# Varying a minibinder against a BrnT family toxin

The target is a bacterial BrnT family toxin: MKFEYDSEKSVSNHNKHGINFHEAQSLWEDPEYIEIPAITSDEPQFLVIGKINGKHWSGVITYRGECIRIISVRRSRKEEIDLYES

The starting design is a 65-residue helical minibinder: QSFLAYIIRILGAIIDPQATGDPEDVVRDWAKSSPMAYRSLVRVGERLFPNSPREYREFIALLDQ

Co-folded model of the target and the binder:
Amino acid sequence: MKFEYDSEKSVSNHNKHGINFHEAQSLWEDPEYIEIPAITSDEPQFLVIGKINGKHWSGVITYRGECIRIISVRRSRKEEIDLYES
Amino acid sequence: QSFLAYIIRILGAIIDPQATGDPEDVVRDWAKSSPMAYRSLVRVGERLFPNSPREYREFIALLDQ
């Protein structure tokens, strides 16, 4: 699994949400992660919900060929946690 | 309310937080918007209804409407 991302956005994501996009790649190590299609105006995006070290995180991604582009990552909202734990 | 209805309501809210209509319509319309969305929603159904073939079939039937 290959990842790409904007390095400046990764730094700002860490400052804002407490996780950078390198760390966020651990979402795909959670065998229980859920990928949901998300509303977009352009290329298809997906919301990935998973756990990293016991905490629920939600990432917005798009696919670029075989590569996953990470756009943003934040703590999961209640509805997203509810779905994951269903 | 049933577990299926609960899951559909949650999915609708996640897919389109601004939607005011029926969650079934939100989910169905999104499934029809692209093959990627449809496949992702099928995988969600597999994840959420592993021990309920009836609920899984009803969920897939909704996506196919």

The site combined a helical stretch of the target, around E79 and L83, with a strand carrying I34, E35, I36 and P37. Binder helix 1 lay against the target's L83 and I36, and helix 2 reached its P37 and I39. Helix 3 followed the strand, bringing arginines to the target's acidic E32 and E35.

Every structure and effect reported here was computed by a prediction model, not measured. Each trial mutated the best binder so far, called the parent, and was compared with it.

## Trial 1: I10E and L11F

With I10E and L11F, the modelled interface deteriorated sharply. In the parent, both helix 1 residues touched target L83, with I10 also meeting target E79 and L11 meeting target I36. The variant could not be placed reliably. Glutamate may have been repelled by E79, or phenylalanine may have crowded the hydrophobic patch.

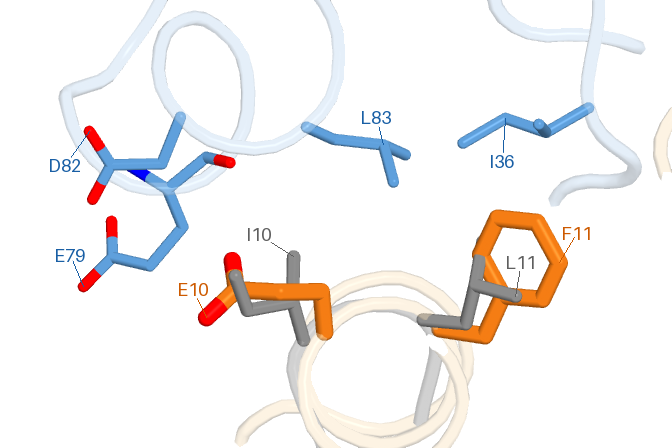
I10E and L11F near target I36, E79, D82 and L83, with old side chains in gray, new ones in orange and target residues in blue. Dashes in these pictures mark polar contacts in a single prediction; the description keeps to bonds found in a majority of the models.

## Trial 2: I10V, R47E and L48F

The predicted effect of I10V, R47E and L48F was strongly negative. Binder R47, on helix 3, had formed a salt bridge with target E32 and hydrogen bonds to the target backbone at E32 and Y84, while I10 and L48 flanked target L83. No dependable binding mode remained. Charge reversal beside E32 is a plausible cause, though it was not tested alone.

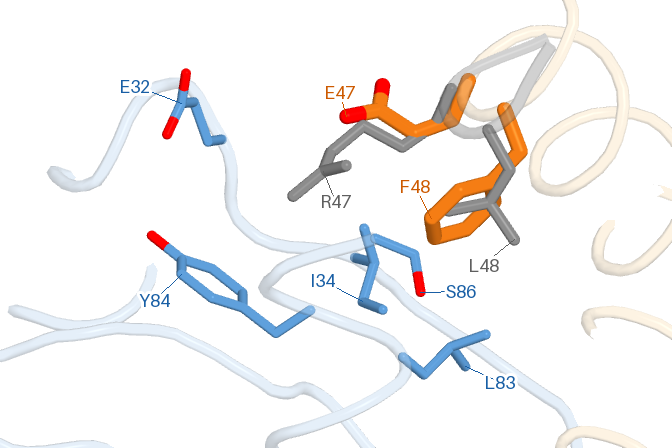
R47E and L48F beside target E32, I34, L83, Y84 and S86.

## Trial 3: D16E and R47L

Predicted affinity decreased greatly with D16E and R47L. The parent's loop residue D16 had rested against target I39, but the variant's placement was too uncertain to assign contacts. D16E preserves charge, whereas leucine can make none of the polar contacts of binder R47, so R47L seems the likelier cause.

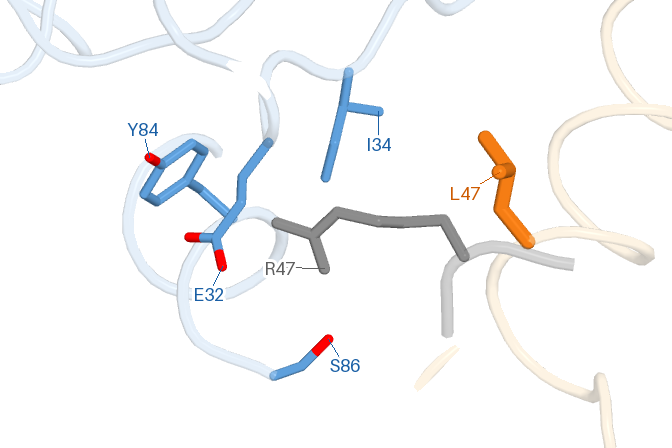
R47L with target E32, I34, Y84 and S86.

## Trial 4: I10E and L11P

Pairing I10E with L11P was predicted to be highly deleterious. The mutations removed hydrophobic side chains that had covered target L83, and no convincing complex emerged. Proline tends to break helices and may have distorted helix 1, while glutamate again brought negative charge toward target E79.

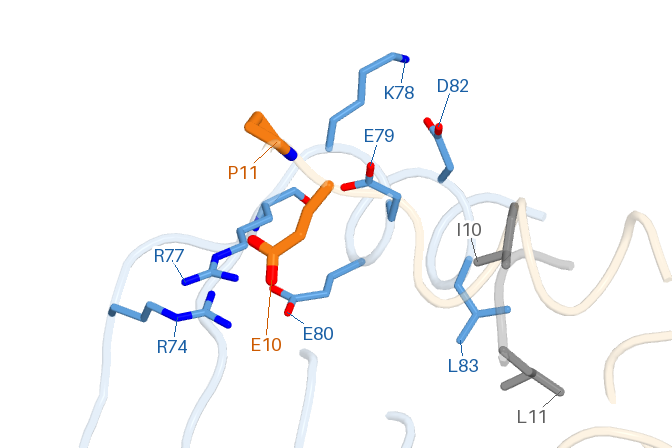
I10E and L11P laid onto the parent's pose, near target K78, E79, D82 and L83.

## Trial 5: Y6K and S40M

Y6K and S40M had a negative predicted effect. Binder Y6 had only grazed target D82 and S86, and lysine found no lasting contact. On helix 3, methionine lay against target E35, P37 and F46 but lacked serine's hydrogen bond to E35. Binder A37 and L41 lost target P37, and binder I14 exchanged target L83 for L47, suggesting that added bulk shifted the fit.

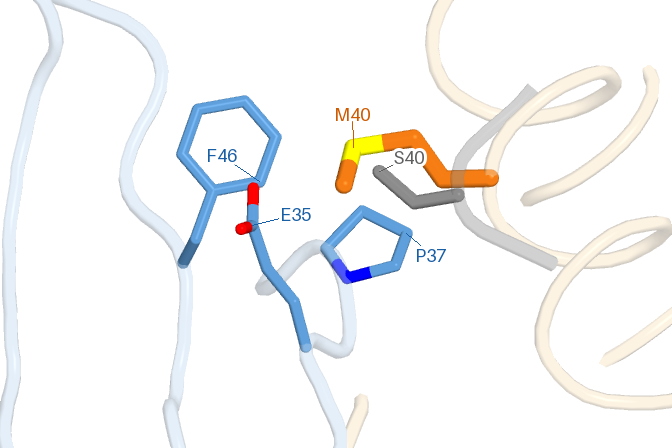
S40M among target E35, P37 and F46.

## Trial 6: I10M, L41K and R47K

The modelled interface deteriorated severely under I10M, L41K and R47K. The new contacts could not be established. Lysine keeps the charge of binder R47, but may not reproduce the hydrogen bonding of arginine's broad guanidinium group. L41K also introduced a charge where leucine had met the nonpolar ring of target P37.

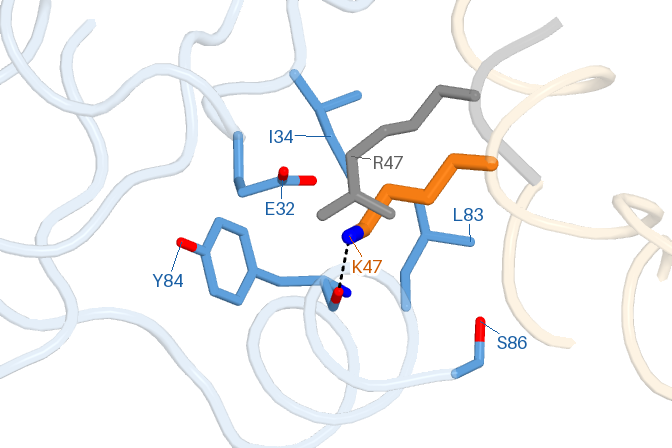
R47K beside target E32, I34, L83, Y84 and S86.

## Trial 7: W30A and A37V

Together, W30A and A37V caused a large decrease in predicted affinity. Binder W30, on helix 2, had covered target P37, A38 and I39 and hydrogen-bonded to the P37 backbone. Binder A37 had touched the same proline from helix 3. Without a reliable model of the variant complex, lost tryptophan contacts could not be distinguished from crowding by valine.

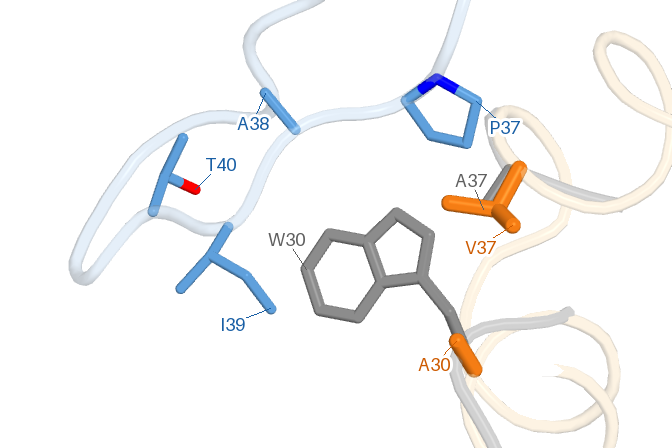
W30A and A37V laid onto the parent's pose, with target P37, A38, I39 and T40.

## Trial 8: I10V and L48D

I10V with L48D was predicted to be deleterious. Valine retained isoleucine's contacts with target E79 and L83. Aspartate gave up leucine's contact with L83 for a hydrogen bond to target S86, and binder R47 lost its packing against target E32. The new bond may have been poor compensation for placing a charge beside a hydrophobic patch.

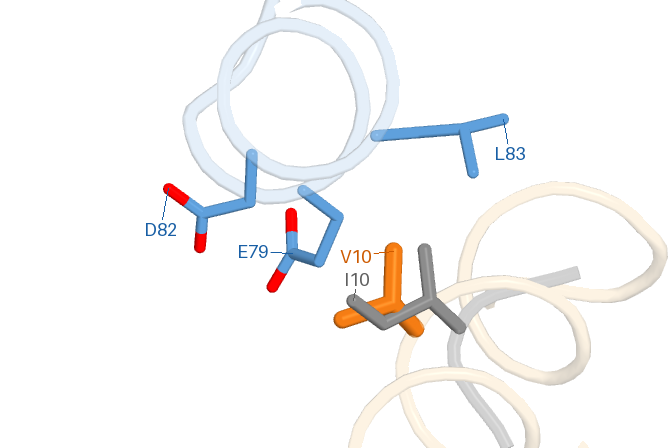
I10V against target E79, D82 and L83.

## Trial 9: L48H and D64N

With L48H and D64N, the modelled interface improved greatly. Histidine kept leucine's contact with target L83, added a hydrogen bond to its backbone and reached target S86. Binder position 64, on helix 4, had no persistent target contact before or after, so histidine's mix of packing and polarity is the likelier explanation, although it was not isolated. The gain came despite binder W30 losing its hydrogen bond to target P37 and binder S40 losing contact with that proline. Both mutations were carried forward.

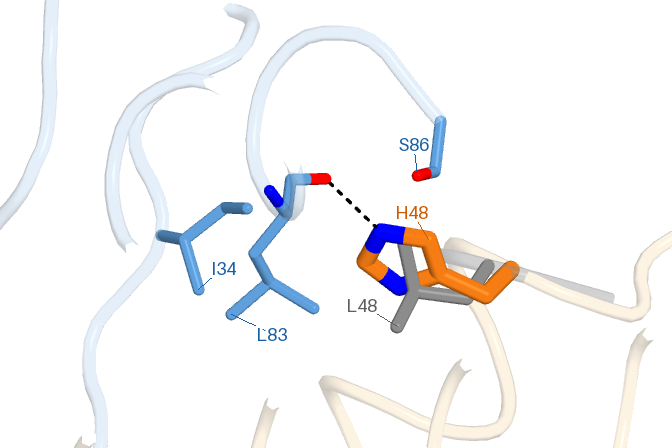
L48H with target I34, L83 and S86.

## Trial 10: I15R, W30Y and S40Q

Predicted affinity decreased when I15R, W30Y and S40Q were added to the new parent. Arginine leaned on target I39, which isoleucine had only brushed, but tyrosine lost tryptophan's reach to target A38 and I39. Glutamine preserved the hydrogen bond to target E35 and also touched target I36. These mixed changes do not clearly explain the result.

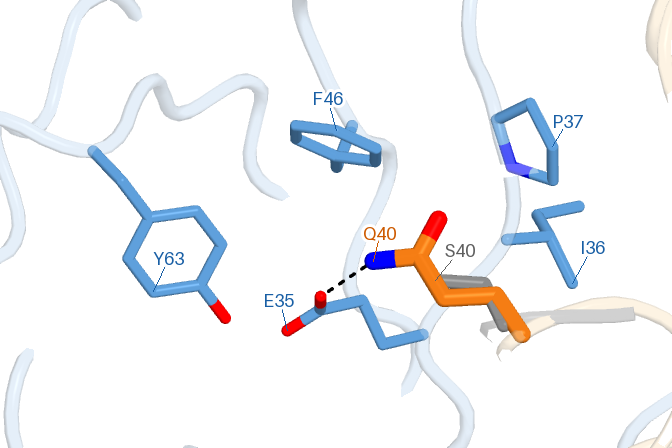
S40Q among target E35, I36, P37, F46 and Y63.

## Trial 11: I7Q, A37E and S40V

The combination of I7Q, A37E and S40V had a strongly negative predicted effect. In the parent, binder I7 met target L83, binder A37 met target P37, and S40 hydrogen-bonded to target E35. The variant had no trustworthy placement. Putting polar groups against nonpolar target residues may have been costly, as may branching at binder position 40.

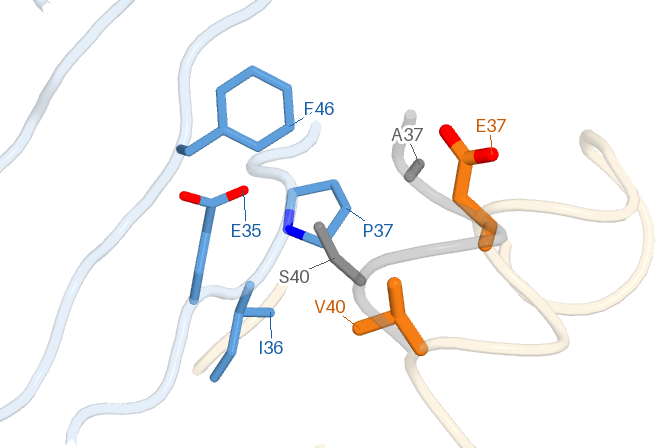
S40V and A37E near target E35, I36, P37 and F46.

## Trial 12: I15M and S40A

I15M and S40A were predicted to be beneficial. Methionine, like isoleucine before it, only skimmed the target around P37 and I39. Alanine gave up serine's hydrogen bond but sat against target E35 and F46. Binder I10 gained target D82, while binder D16 lost target I39. A compact fit may matter more than a hydrogen bond at position 40, though either mutation could have contributed. This variant became the parent.

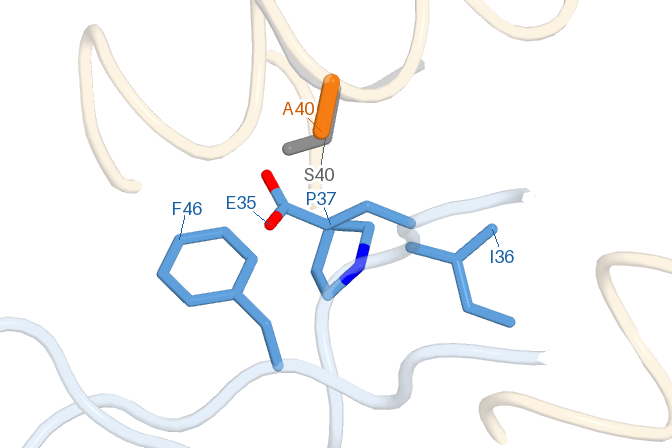
S40A beside target E35, I36, P37 and F46.

## Trial 13: D16L and A40G

After D16L and A40G, the modelled interface deteriorated. Neither residue at binder position 16 engaged the target consistently. Glycine lost alanine's contact with target F46 and only grazed E35 and P37. Among other shifts, binder M36 lost target Y63 and L41 lost target P37. Alanine's methyl group may both fill space and steady helix 3.

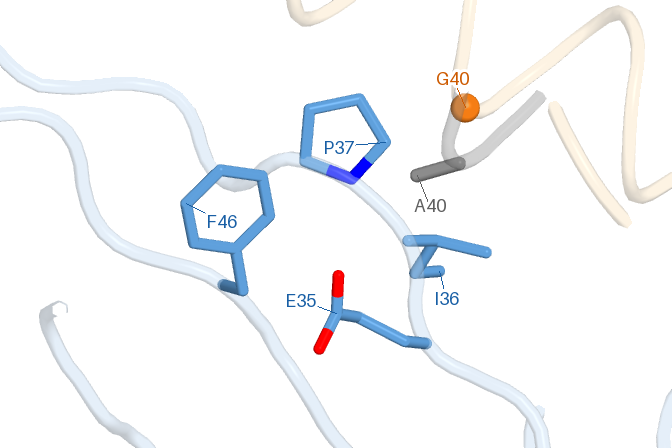
A40G with target E35, I36, P37 and F46.

## Trial 14: M36F and A40K

M36F and A40K decreased predicted affinity steeply. The parent's M36 had rested on the rings of target F46 and Y63, with binder A40 also touching F46. No reliable arrangement was found for the variant. Although lysine could in principle pair with target E35, the larger side chains may have overfilled this region.

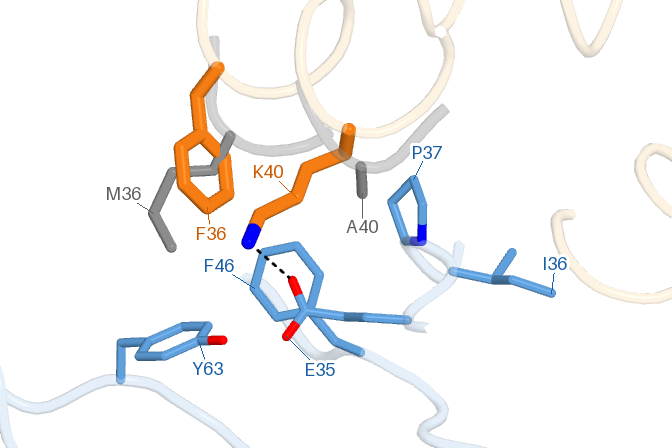
A40K and M36F near target E35, P37, F46 and Y63.

## Trial 15: W30I, A37V and V44Y

For W30I, A37V and V44Y, the predicted effect was strongly negative. Isoleucine retained only target I39 from tryptophan's contacts, and the new valine still touched target P37. Tyrosine reached target I34, I36 and L83 from a helix 3 position that had made only glancing contact. Binder M15 gained a backbone hydrogen bond with target I39, but R47 lost its salt bridge to target E32 and its contact with I34. Extra bulk on helix 3 may have displaced that arginine.

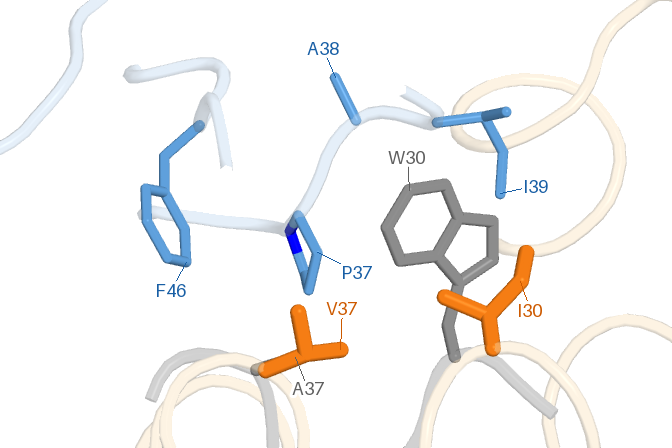
W30I and A37V beside target P37, A38, I39 and F46.

## Trial 16: P17V and H48N

The pair P17V and H48N was predicted to be severely deleterious. Binder P17, in a loop, had made no stable target contact, whereas H48 had engaged target L83 and S86. The variant's contacts were unresolved. Asparagine can hydrogen-bond but lacks histidine's ring, which may matter for packing. Removing proline could also have loosened the loop.

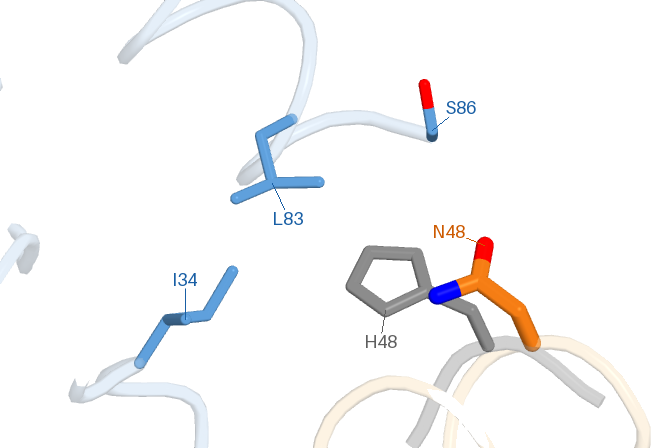
H48N laid onto the parent's pose, near target I34, L83 and S86.

## Trial 17: I10L, W30A and V44T

Predicted affinity increased with I10L, W30A and V44T. Leucine kept the contacts with target E79, D82 and L83, and neighbouring binder L11 picked up target I36. Alanine retained only target P37, while threonine, like valine, just skirted the target strand. Helix 1 may have settled more favorably, but no single mutation can be credited. Tryptophan was dispensable here, which casts suspicion on A37V in trial 7, although that parent differed. All three mutations were kept.

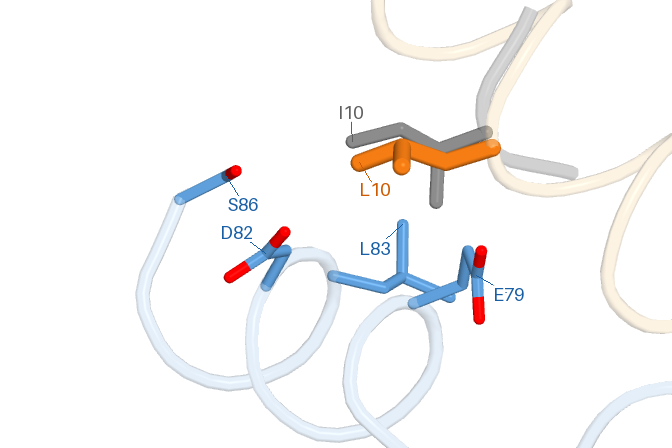
I10L against target E79, D82, L83 and S86.

## Trial 18: Y6H, M36I and R47I

Y6H, M36I and R47I made the modelled interface deteriorate drastically. The binder could no longer be positioned with confidence. Its Y6 had been peripheral, but isoleucine cannot replace the salt bridge and hydrogen bonds of R47. A branched side chain might also suit target F46 and Y63 less well than flexible methionine.

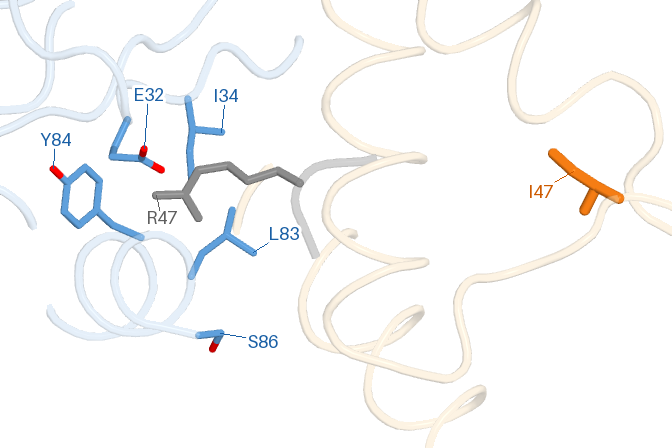
R47I laid onto the parent's pose, with target E32, I34, L83, Y84 and S86.

## Trial 19: L11Y, R47L and H48Y

With L11Y, R47L and H48Y, predicted affinity decreased sharply. Binder L11 had bridged target I36 and L83, while R47 and H48 had hydrogen-bonded to the target backbone. No credible complex was obtained, perhaps because arginine's polar contacts were lost and the tyrosines crowded L83. The parent was retained.

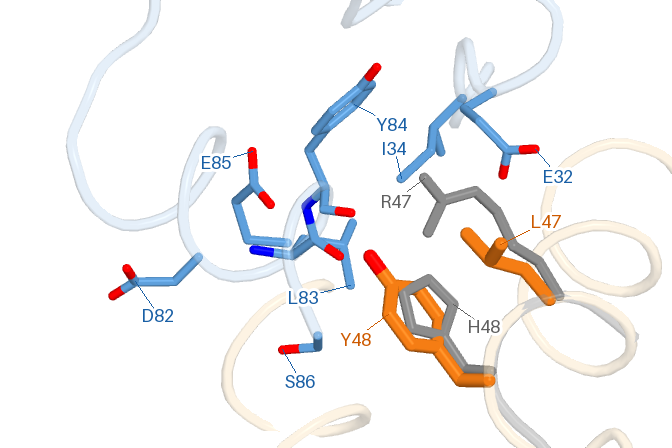
R47L and H48Y near target E32, I34, L83, Y84 and S86.

## The best design

The variant from trial 17 ranked highest: QSFLAYIIRLLGAIMDPQATGDPEDVVRDAAKSSPMAYRALVRTGERHFPNSPREYREFIALLNQ

It carried I10L, I15M, W30A, S40A, V44T, L48H and D64N. Its interface was confidently modelled, and its predicted affinity was far above that of the starting design.

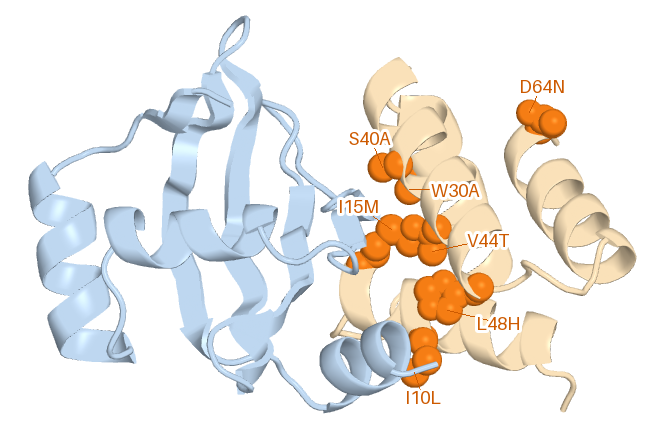
The final complex, with the target in pale blue, the binder in pale orange and side chains that differ from the start as orange spheres.

## What this target wants from a binder

The predictions favor hydrophobic side chains at binder positions 7, 10, 11 and 14, covering the patch around target L83 and I36. On helix 3, they favor arginine at 47, for target E32 and the backbone of Y84, and histidine at 48, which both packs against target L83 and hydrogen-bonds to its backbone. Along the strands, they favor small alanines at binder positions 37 and 40, with M36 against target F46 and Y63, L41 against target P37, and R43 paired with target E35. Binder position 30 need not be large.

Because mutations always came in groups, the cautions are inferences. The predictions argue against replacing binder R47, even with lysine, and against acidic residues at positions 10 or 48, aromatics or proline at 11, anything larger than alanine at 37, and either bulk or glycine at 40.